Student: The target is a rhodanese domain-containing protein from Oceanidesulfovibrio, possibly just one domain of it. What is its site like?

Tutor: It spans the N-terminal helix and a neighbouring surface of loops, strands and helices, mixing hydrophobic and charged side chains. Every structure and binding outcome we discuss is computed, not measured.

Student: Here is the target sequence: MNEKTQQFVETMKKNAANLQAPDYYGEFGETLDKPSHQPDVERTPPRTLKPLLDDTVVIDVQESGSEKVKGAVSVNPKNYDWLIGQKQENHYVVVDDQPGESRAEVVAQHMISRNFPFVTILEGGISAWKDAGFATEAR

The starting design is a 72-residue minibinder: SEEEEEEDRKLEALLSRFEKFGPLLSKKRVQYRLVKYFEEFADKMSRKQMRRFIRIARRFMPEHEYLIALLQ

Folding the sequences together gives this model.
């Protein structure tokens, strides 16, 4: 787990210990329909992500999978408490297991709306990562 | 001041991220973010940081040269 991901996890633990629900984050992100004119978030292919892993916070938004990209952090895709206080300048790649990366799209769009400019989605999700032969670990 | 040093550190990190990860994003998103960060940090940038920012802007916004010239 790279240093930026370690700091991300420490921030998540701090947020969980405080137990404050950021209603405006959850309400804002959860109550907004995805605008029909908003462009899809860019995809990063597995072979492009692989050499960048040491400088990327990989966000795992799977609900039920047993494996994640090695070094990824698993987050709750249904609320955004984990996003509070995170470094907006970091590079993030969101990883899904659903067809068309539909959950990752919702999460990535929310992050972009909170001024996280360097967010993309892993093309083909966890399945494409495994098909490319790249390492996973237990969730 | 600690606040000024933290903002300077954040700006340096942002500039580095544009250089490394900007090519992975659509041009439109990079351009929008560069404009937004200029608006936020323009009066806080050193001359060295401004020159670096302009270099990045020219890479990603070459069709907007007149706008870039106004930043100088």
């Amino acid at each position: 787990m790279n240093e930026k991901t370690q700091q991300f996890v420490e921030t998540m633990k701090k947020n969980a210990a405080n137990l404050q629900a950021p209603d405006y984050y959850g309400e804002f992100g959860e109550t907004l329909d995805k605008p029909s004119h908003q462009p899809d978030v860019e995809r990063t292919p597995p072979r492009t992500l692989k050499p960048l892993l040491d400088d990327t916070v990989v966000i795992d938004v799977q609900e039920s999978g047993s494996e994640k990209v090695k070094g990824a952090v698993s987050v709750n895709p249904k609320n955004y408490d984990w996003l509070i206080g995170q470094k907006q300048e970091n590079h993030y790649v969101v990883v899904d297991d659903q067809p068309g990366e539909s959950r990752a799209e919702v999460v990535a769009q929310h992050m972009i709306s909170r001024n996280f400019p360097f967010v993309t989605i892993l093309e083909g999700g966890i399945s494409a990562w495994k098909d490319a032969g790249f390492a996973t670990e237990a969730r | 001041s600690e606040e000024e040093e933290e903002e300077d550190r954040k700006l340096e990190a942002l500039l580095s991220r544009f250089e490394k990860f900007g090519p992975l994003l659509s041009k439109k998103r990079v351009q929008y973010r560069l404009v937004k960060y200029f608006e936020e940090f323009a009066d806080k940038m050193s001359r060295k940081q401004m020159r670096r920012f302009i270099r990045i802007a020219r890479r990603f916004m070459p069709e907007h040269e007149y706008l870039i010239a106004l930043l100088q």

What does Ala13Gly, in the binder's first helix, do?

Tutor: It is predicted to weaken binding. Neither the start nor this variant can be placed reliably on the target, so contacts cannot explain why.

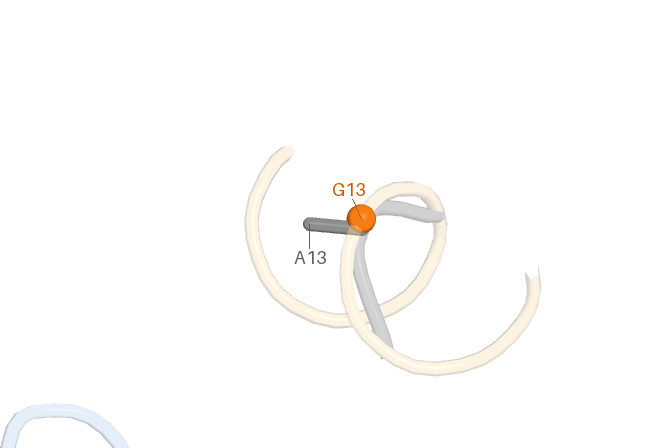
Ala13Gly, with the old binder laid onto the new pose, the old side chain gray and the new orange; target residues, otherwise blue, are too distant to appear. These views use one predicted model apiece and draw its polar contacts as dashes; the text follows the consensus of the predictions, so the two can differ.

Student: And Tyr37Lys, in the second helix?

Tutor: Predicted binding is reduced. An aromatic ring gives way to a flexible, positive side chain, but the binder's placement remains uncertain.

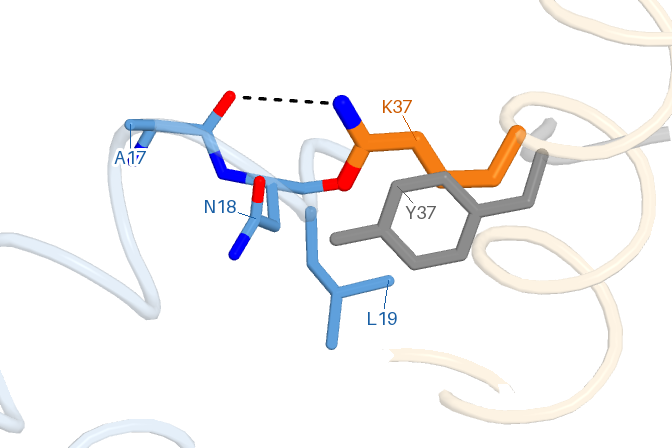
Tyr37Lys, with the old binder laid onto the new pose, near target Ala17, Asn18 and Leu19.

Student: What about Leu24Val, in the first helix?

Tutor: This variant is predicted to bind more weakly than the start. Valine's branching close to the backbone suits helices less well, which might matter, though there is no dependable interface to inspect.

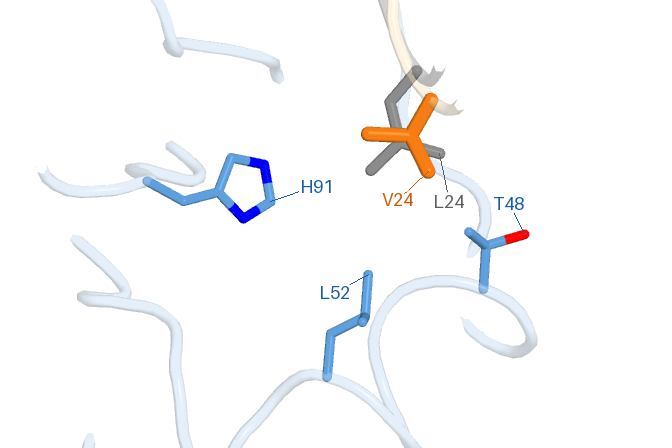
Leu24Val with target Thr48, Leu52 and His91.

Student: How does Phe18Lys, in the same helix, fare?

Tutor: It is predicted to weaken binding. It trades hydrophobic surface for a charge, but with the docking unresolved, I cannot name a lost contact.

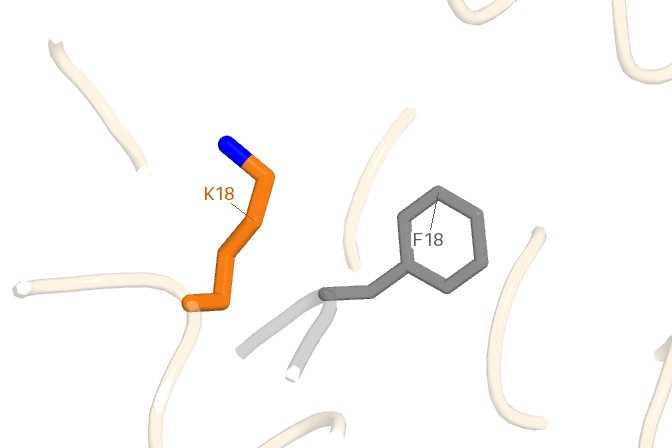
Phe18Lys, with the old binder laid onto the new pose and no target residue close enough to draw.

Student: Suppose Leu24Trp comes together with Leu25Phe, in the following loop?

Tutor: Predicted binding is reduced. The larger rings do not settle the binder into a clear position, and their effects cannot be separated.

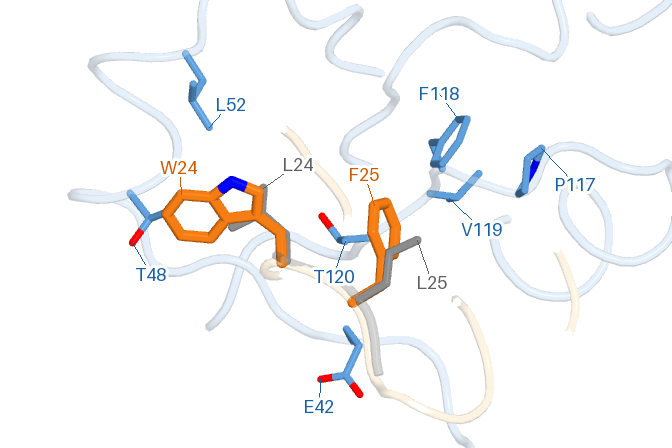
Leu24Trp and Leu25Phe with target residues including Glu42, Thr48, Leu52 and Phe118.

Student: What happens with Arg17His, in the first helix?

Tutor: The variant is predicted to bind more weakly. Histidine is shorter and mostly neutral, but again there are no trustworthy contacts to compare. The start remains the best design so far.

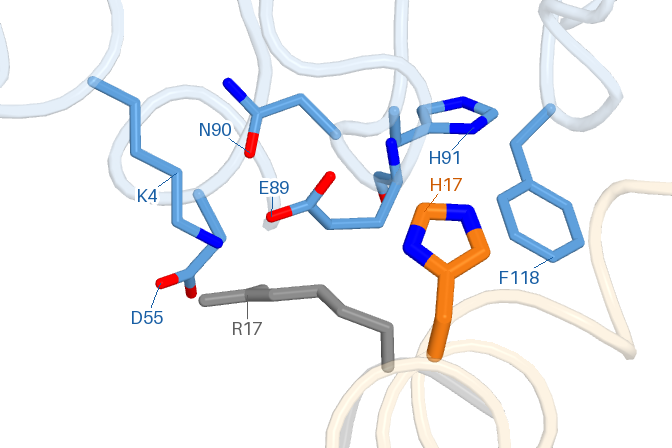
Arg17His with target residues including Lys4, Asp55, Glu89 and Phe118.

Student: And Phe18Tyr?

Tutor: Predicted binding is improved. The binder now has a credible pose, with its Tyr18 resting against target Phe118. Unlike lysine, tyrosine keeps an aromatic ring, and its hydroxyl may suit a partly exposed position better than phenylalanine does, although no hydrogen bond to the target appears. This becomes the best design so far.

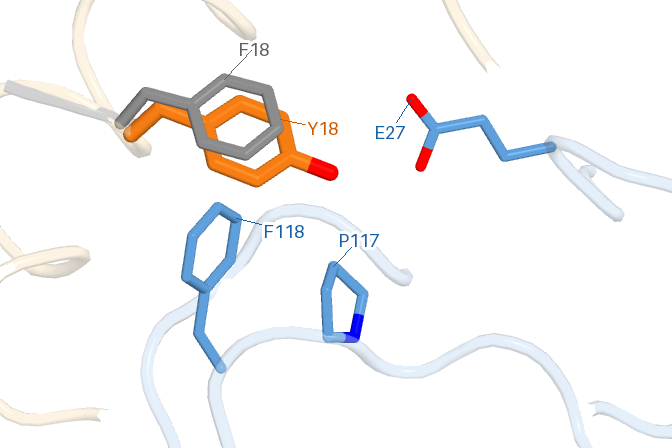
Phe18Tyr, with the old binder laid onto the new pose, near target Glu27, Pro117 and Phe118.

Student: On that background, what do Lys10Arg in the first helix and Arg33Phe in the second do together?

Tutor: They are predicted to strengthen binding greatly, and both are carried forward. Binder Lys10 has no consistent partner, whereas Arg10 hydrogen-bonds to target Gln88 and lies against Glu89, forming a salt bridge. Binder Arg33 touches target Leu32 and Pro117 and hydrogen-bonds to Asn115 and the Ile112 backbone. Phe33 instead nestles against Ile112, Asn115 and Pro117.

Student: Which substitution is responsible?

Tutor: We cannot tell. Arginine's broad charged tip can engage neighbouring polar residues, while phenylalanine plausibly suits the nonpolar isoleucine and proline. The pose also moves: binder Val35 meets target Met12, and binder Lys36 and Tyr37 reach target Asn115. Binder Arg17 leaves target Glu89 and the similarly positive Lys4, and binder Ser26 leaves target Glu42.

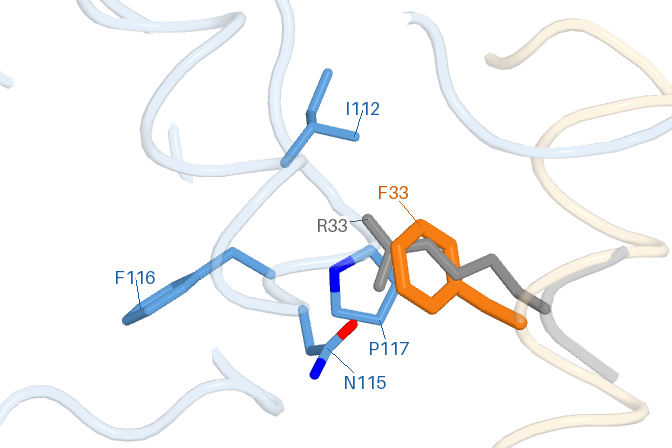
Arg33Phe, with the old binder laid onto the new pose, beside target Ile112, Asn115, Phe116 and Pro117.

Student: What about Arg10Gln with Phe21Ser, both in the first helix?

Tutor: Predicted binding is sharply reduced, and the binder no longer has a reliable placement. Glutamine lacks the charge for a salt bridge to target Glu89, and serine lacks the ring that contacts target Leu52, Asp55 and His91. Either loss, or both, could be responsible.

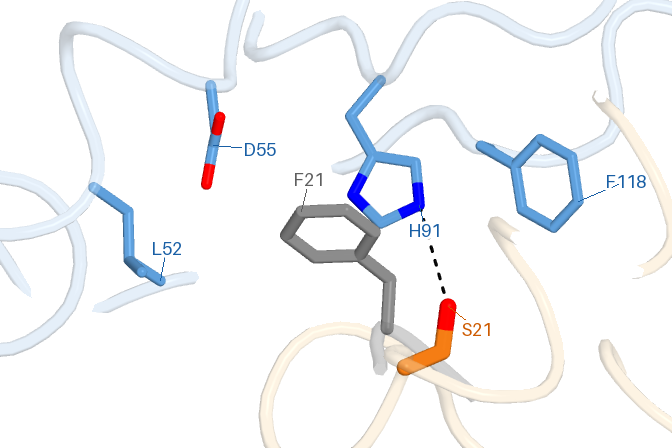
Phe21Ser with target Leu52, Asp55, His91 and Phe118.

Student: How does Tyr37Lys fare in the present background?

Tutor: It is predicted to weaken binding greatly. Binder Tyr37 lies against target Pro117 and hydrogen-bonds to Gln88 and the Asn115 backbone, while lysine finds no lasting contact. The binder shifts, and its Arg10 loses target Gln88 and Glu89. Tyrosine's combination of ring and hydroxyl seems to help hold the wider arrangement.

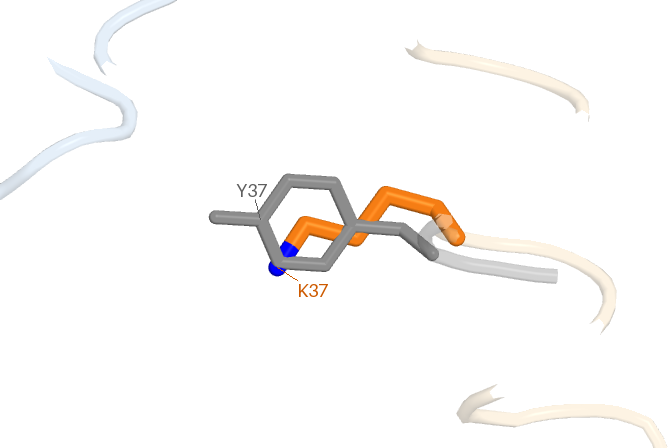
Tyr37Lys, with the old binder laid onto the new pose and no target residue within drawing distance.

Student: And Ala13Gly on this background?

Tutor: The variant is predicted to bind far more weakly. The binder's Ala13 methyl sits against target Glu89, which glycine only grazes. Binder Arg10 also loses its packing and salt bridge there, although binder Ser26 gains contact with target Glu42. The methyl may help position Glu89, stabilize the binder's helix, or both.

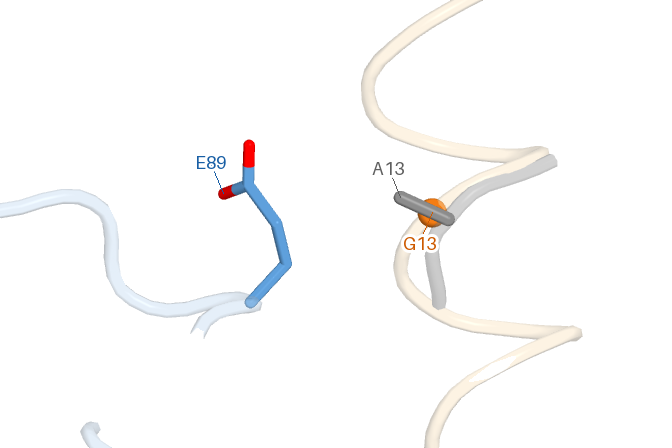
Ala13Gly beside target Glu89.

Student: What comes of combining Phe21Leu and Phe33Tyr?

Tutor: Predicted binding is greatly reduced, and the pose becomes uncertain. Leucine may fit target Leu52, Asp55 and His91 less well than a flat ring. Tyrosine may push a hydroxyl into a spot near target Ile112, Asn115 and Pro117 that cannot accommodate it. This pair does not distinguish those possibilities.

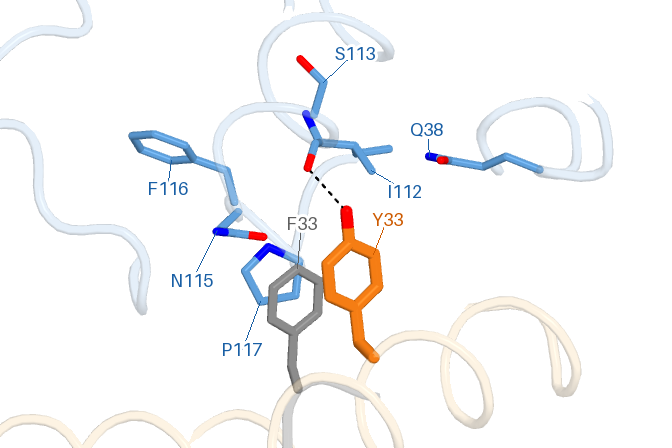
Phe33Tyr with target residues including Ile112, Asn115, Phe116 and Pro117.

Student: What about Leu71Val, in the fourth helix?

Tutor: It is predicted to weaken binding substantially. Binder Leu71 reaches Thr5 and Phe8 on the target's N-terminal helix, while valine keeps no stable contact, probably because it is shorter. The pose shifts, and binder Arg10 and Ala13 lose contacts with target Glu89. Removing a single carbon can apparently disturb another part of the interface.

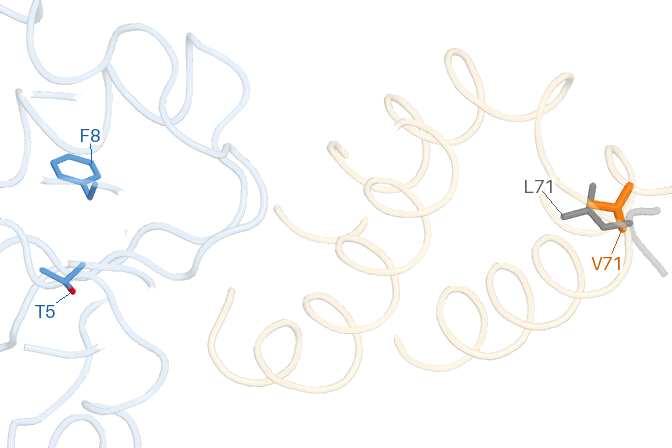
Leu71Val beside target Thr5 and Phe8.

Student: And Arg10Glu on its own?

Tutor: This variant is predicted to bind much more weakly. Glutamate keeps none of arginine's contacts with target Gln88 and Glu89, and the negative Glu89 probably repels it. Binder Ala13, Tyr37 and Leu71 also lose packing contacts. That supports a positive charge here, without showing how much arginine gains over lysine.

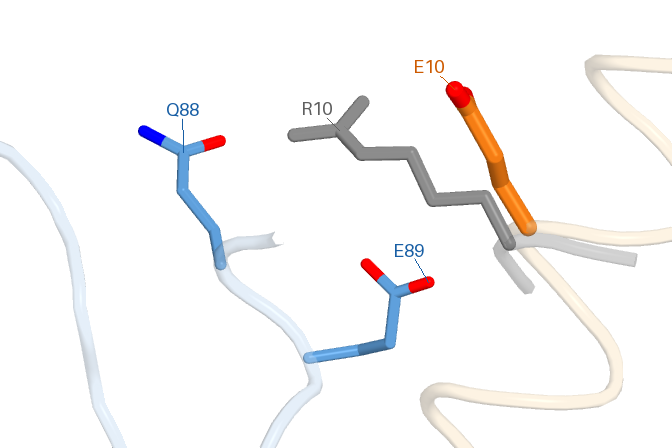
Arg10Glu beside target Gln88 and Glu89.

Student: What does Arg17Gly do?

Tutor: It is predicted to strengthen binding, giving a new best design so far. The contacts do not explain this. Binder Arg17 forms a salt bridge with target Asp55 and leans on Phe118, whereas glycine only brushes Phe118. Binder Phe21 loses its Asp55 contact too. Arg17 approaches target Glu89 in several less favored variants, so it might encourage a competing pose. That is speculative, since histidine here reduces predicted binding in the starting background.

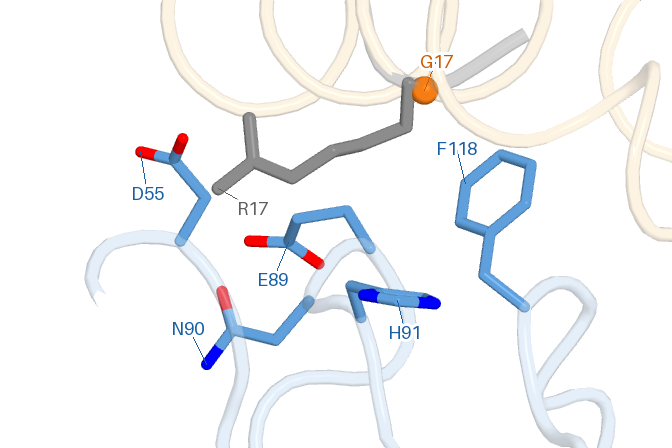
Arg17Gly with target Asp55, Glu89, Asn90, His91 and Phe118.

Student: How about Phe21Tyr?

Tutor: Predicted binding is essentially unchanged. Binder Phe21 now contacts target His91, and tyrosine reaches Leu52 and Phe118 as well. Touching more residues need not bring a benefit, and phenylalanine stays.

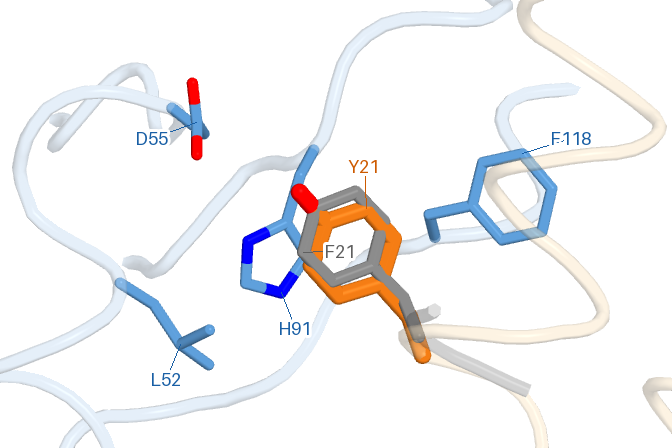
Phe21Tyr with target Leu52, Asp55, His91 and Phe118.

Student: Which design comes out best overall?

Tutor: The one carrying Lys10Arg, Arg17Gly, Phe18Tyr and Arg33Phe. It has a confidently modelled interface and is predicted to bind far more tightly than the start.

Its sequence is: SEEEEEEDRRLEALLSGYEKFGPLLSKKRVQYFLVKYFEEFADKMSRKQMRRFIRIARRFMPEHEYLIALLQ

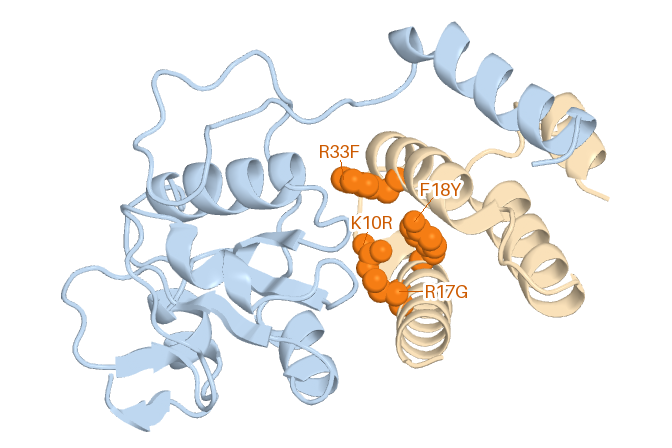
The whole final complex, with the target pale blue, the binder pale orange and side chains that differ from the start as orange spheres.

Student: So what does this target want from a binder?

Tutor: Along the binder's first helix, the predictions favor arginine at 10 facing target Gln88 and Glu89, with alanine at 13 beside it. They favor tyrosine at 18 against target Phe118 and an aromatic ring at 21 against target His91. Glycine is preferred to arginine at 17, for unclear reasons.

In the second helix, they favor phenylalanine at 33 and tyrosine at 37, which between them cover target Ile112, Asn115 and Pro117. The target's N-terminal helix calls for a hydrophobic side chain with leucine's reach at binder position 71. Binder Phe38, Phe53, Met61 and Leu67 also gather around target Phe8, and binder Lys20, Arg29 and Glu39 form salt bridges with target Asp55, Glu42 and Lys13, respectively, though no variant tests these positions.

The predictions argue against a negative charge at binder position 10, glycine at 13, lysine at 18 or 37, and a shorter side chain at 71. Removing the ring at 21 or adding a hydroxyl at 33 also looks unfavorable, although that evidence comes only from paired substitutions.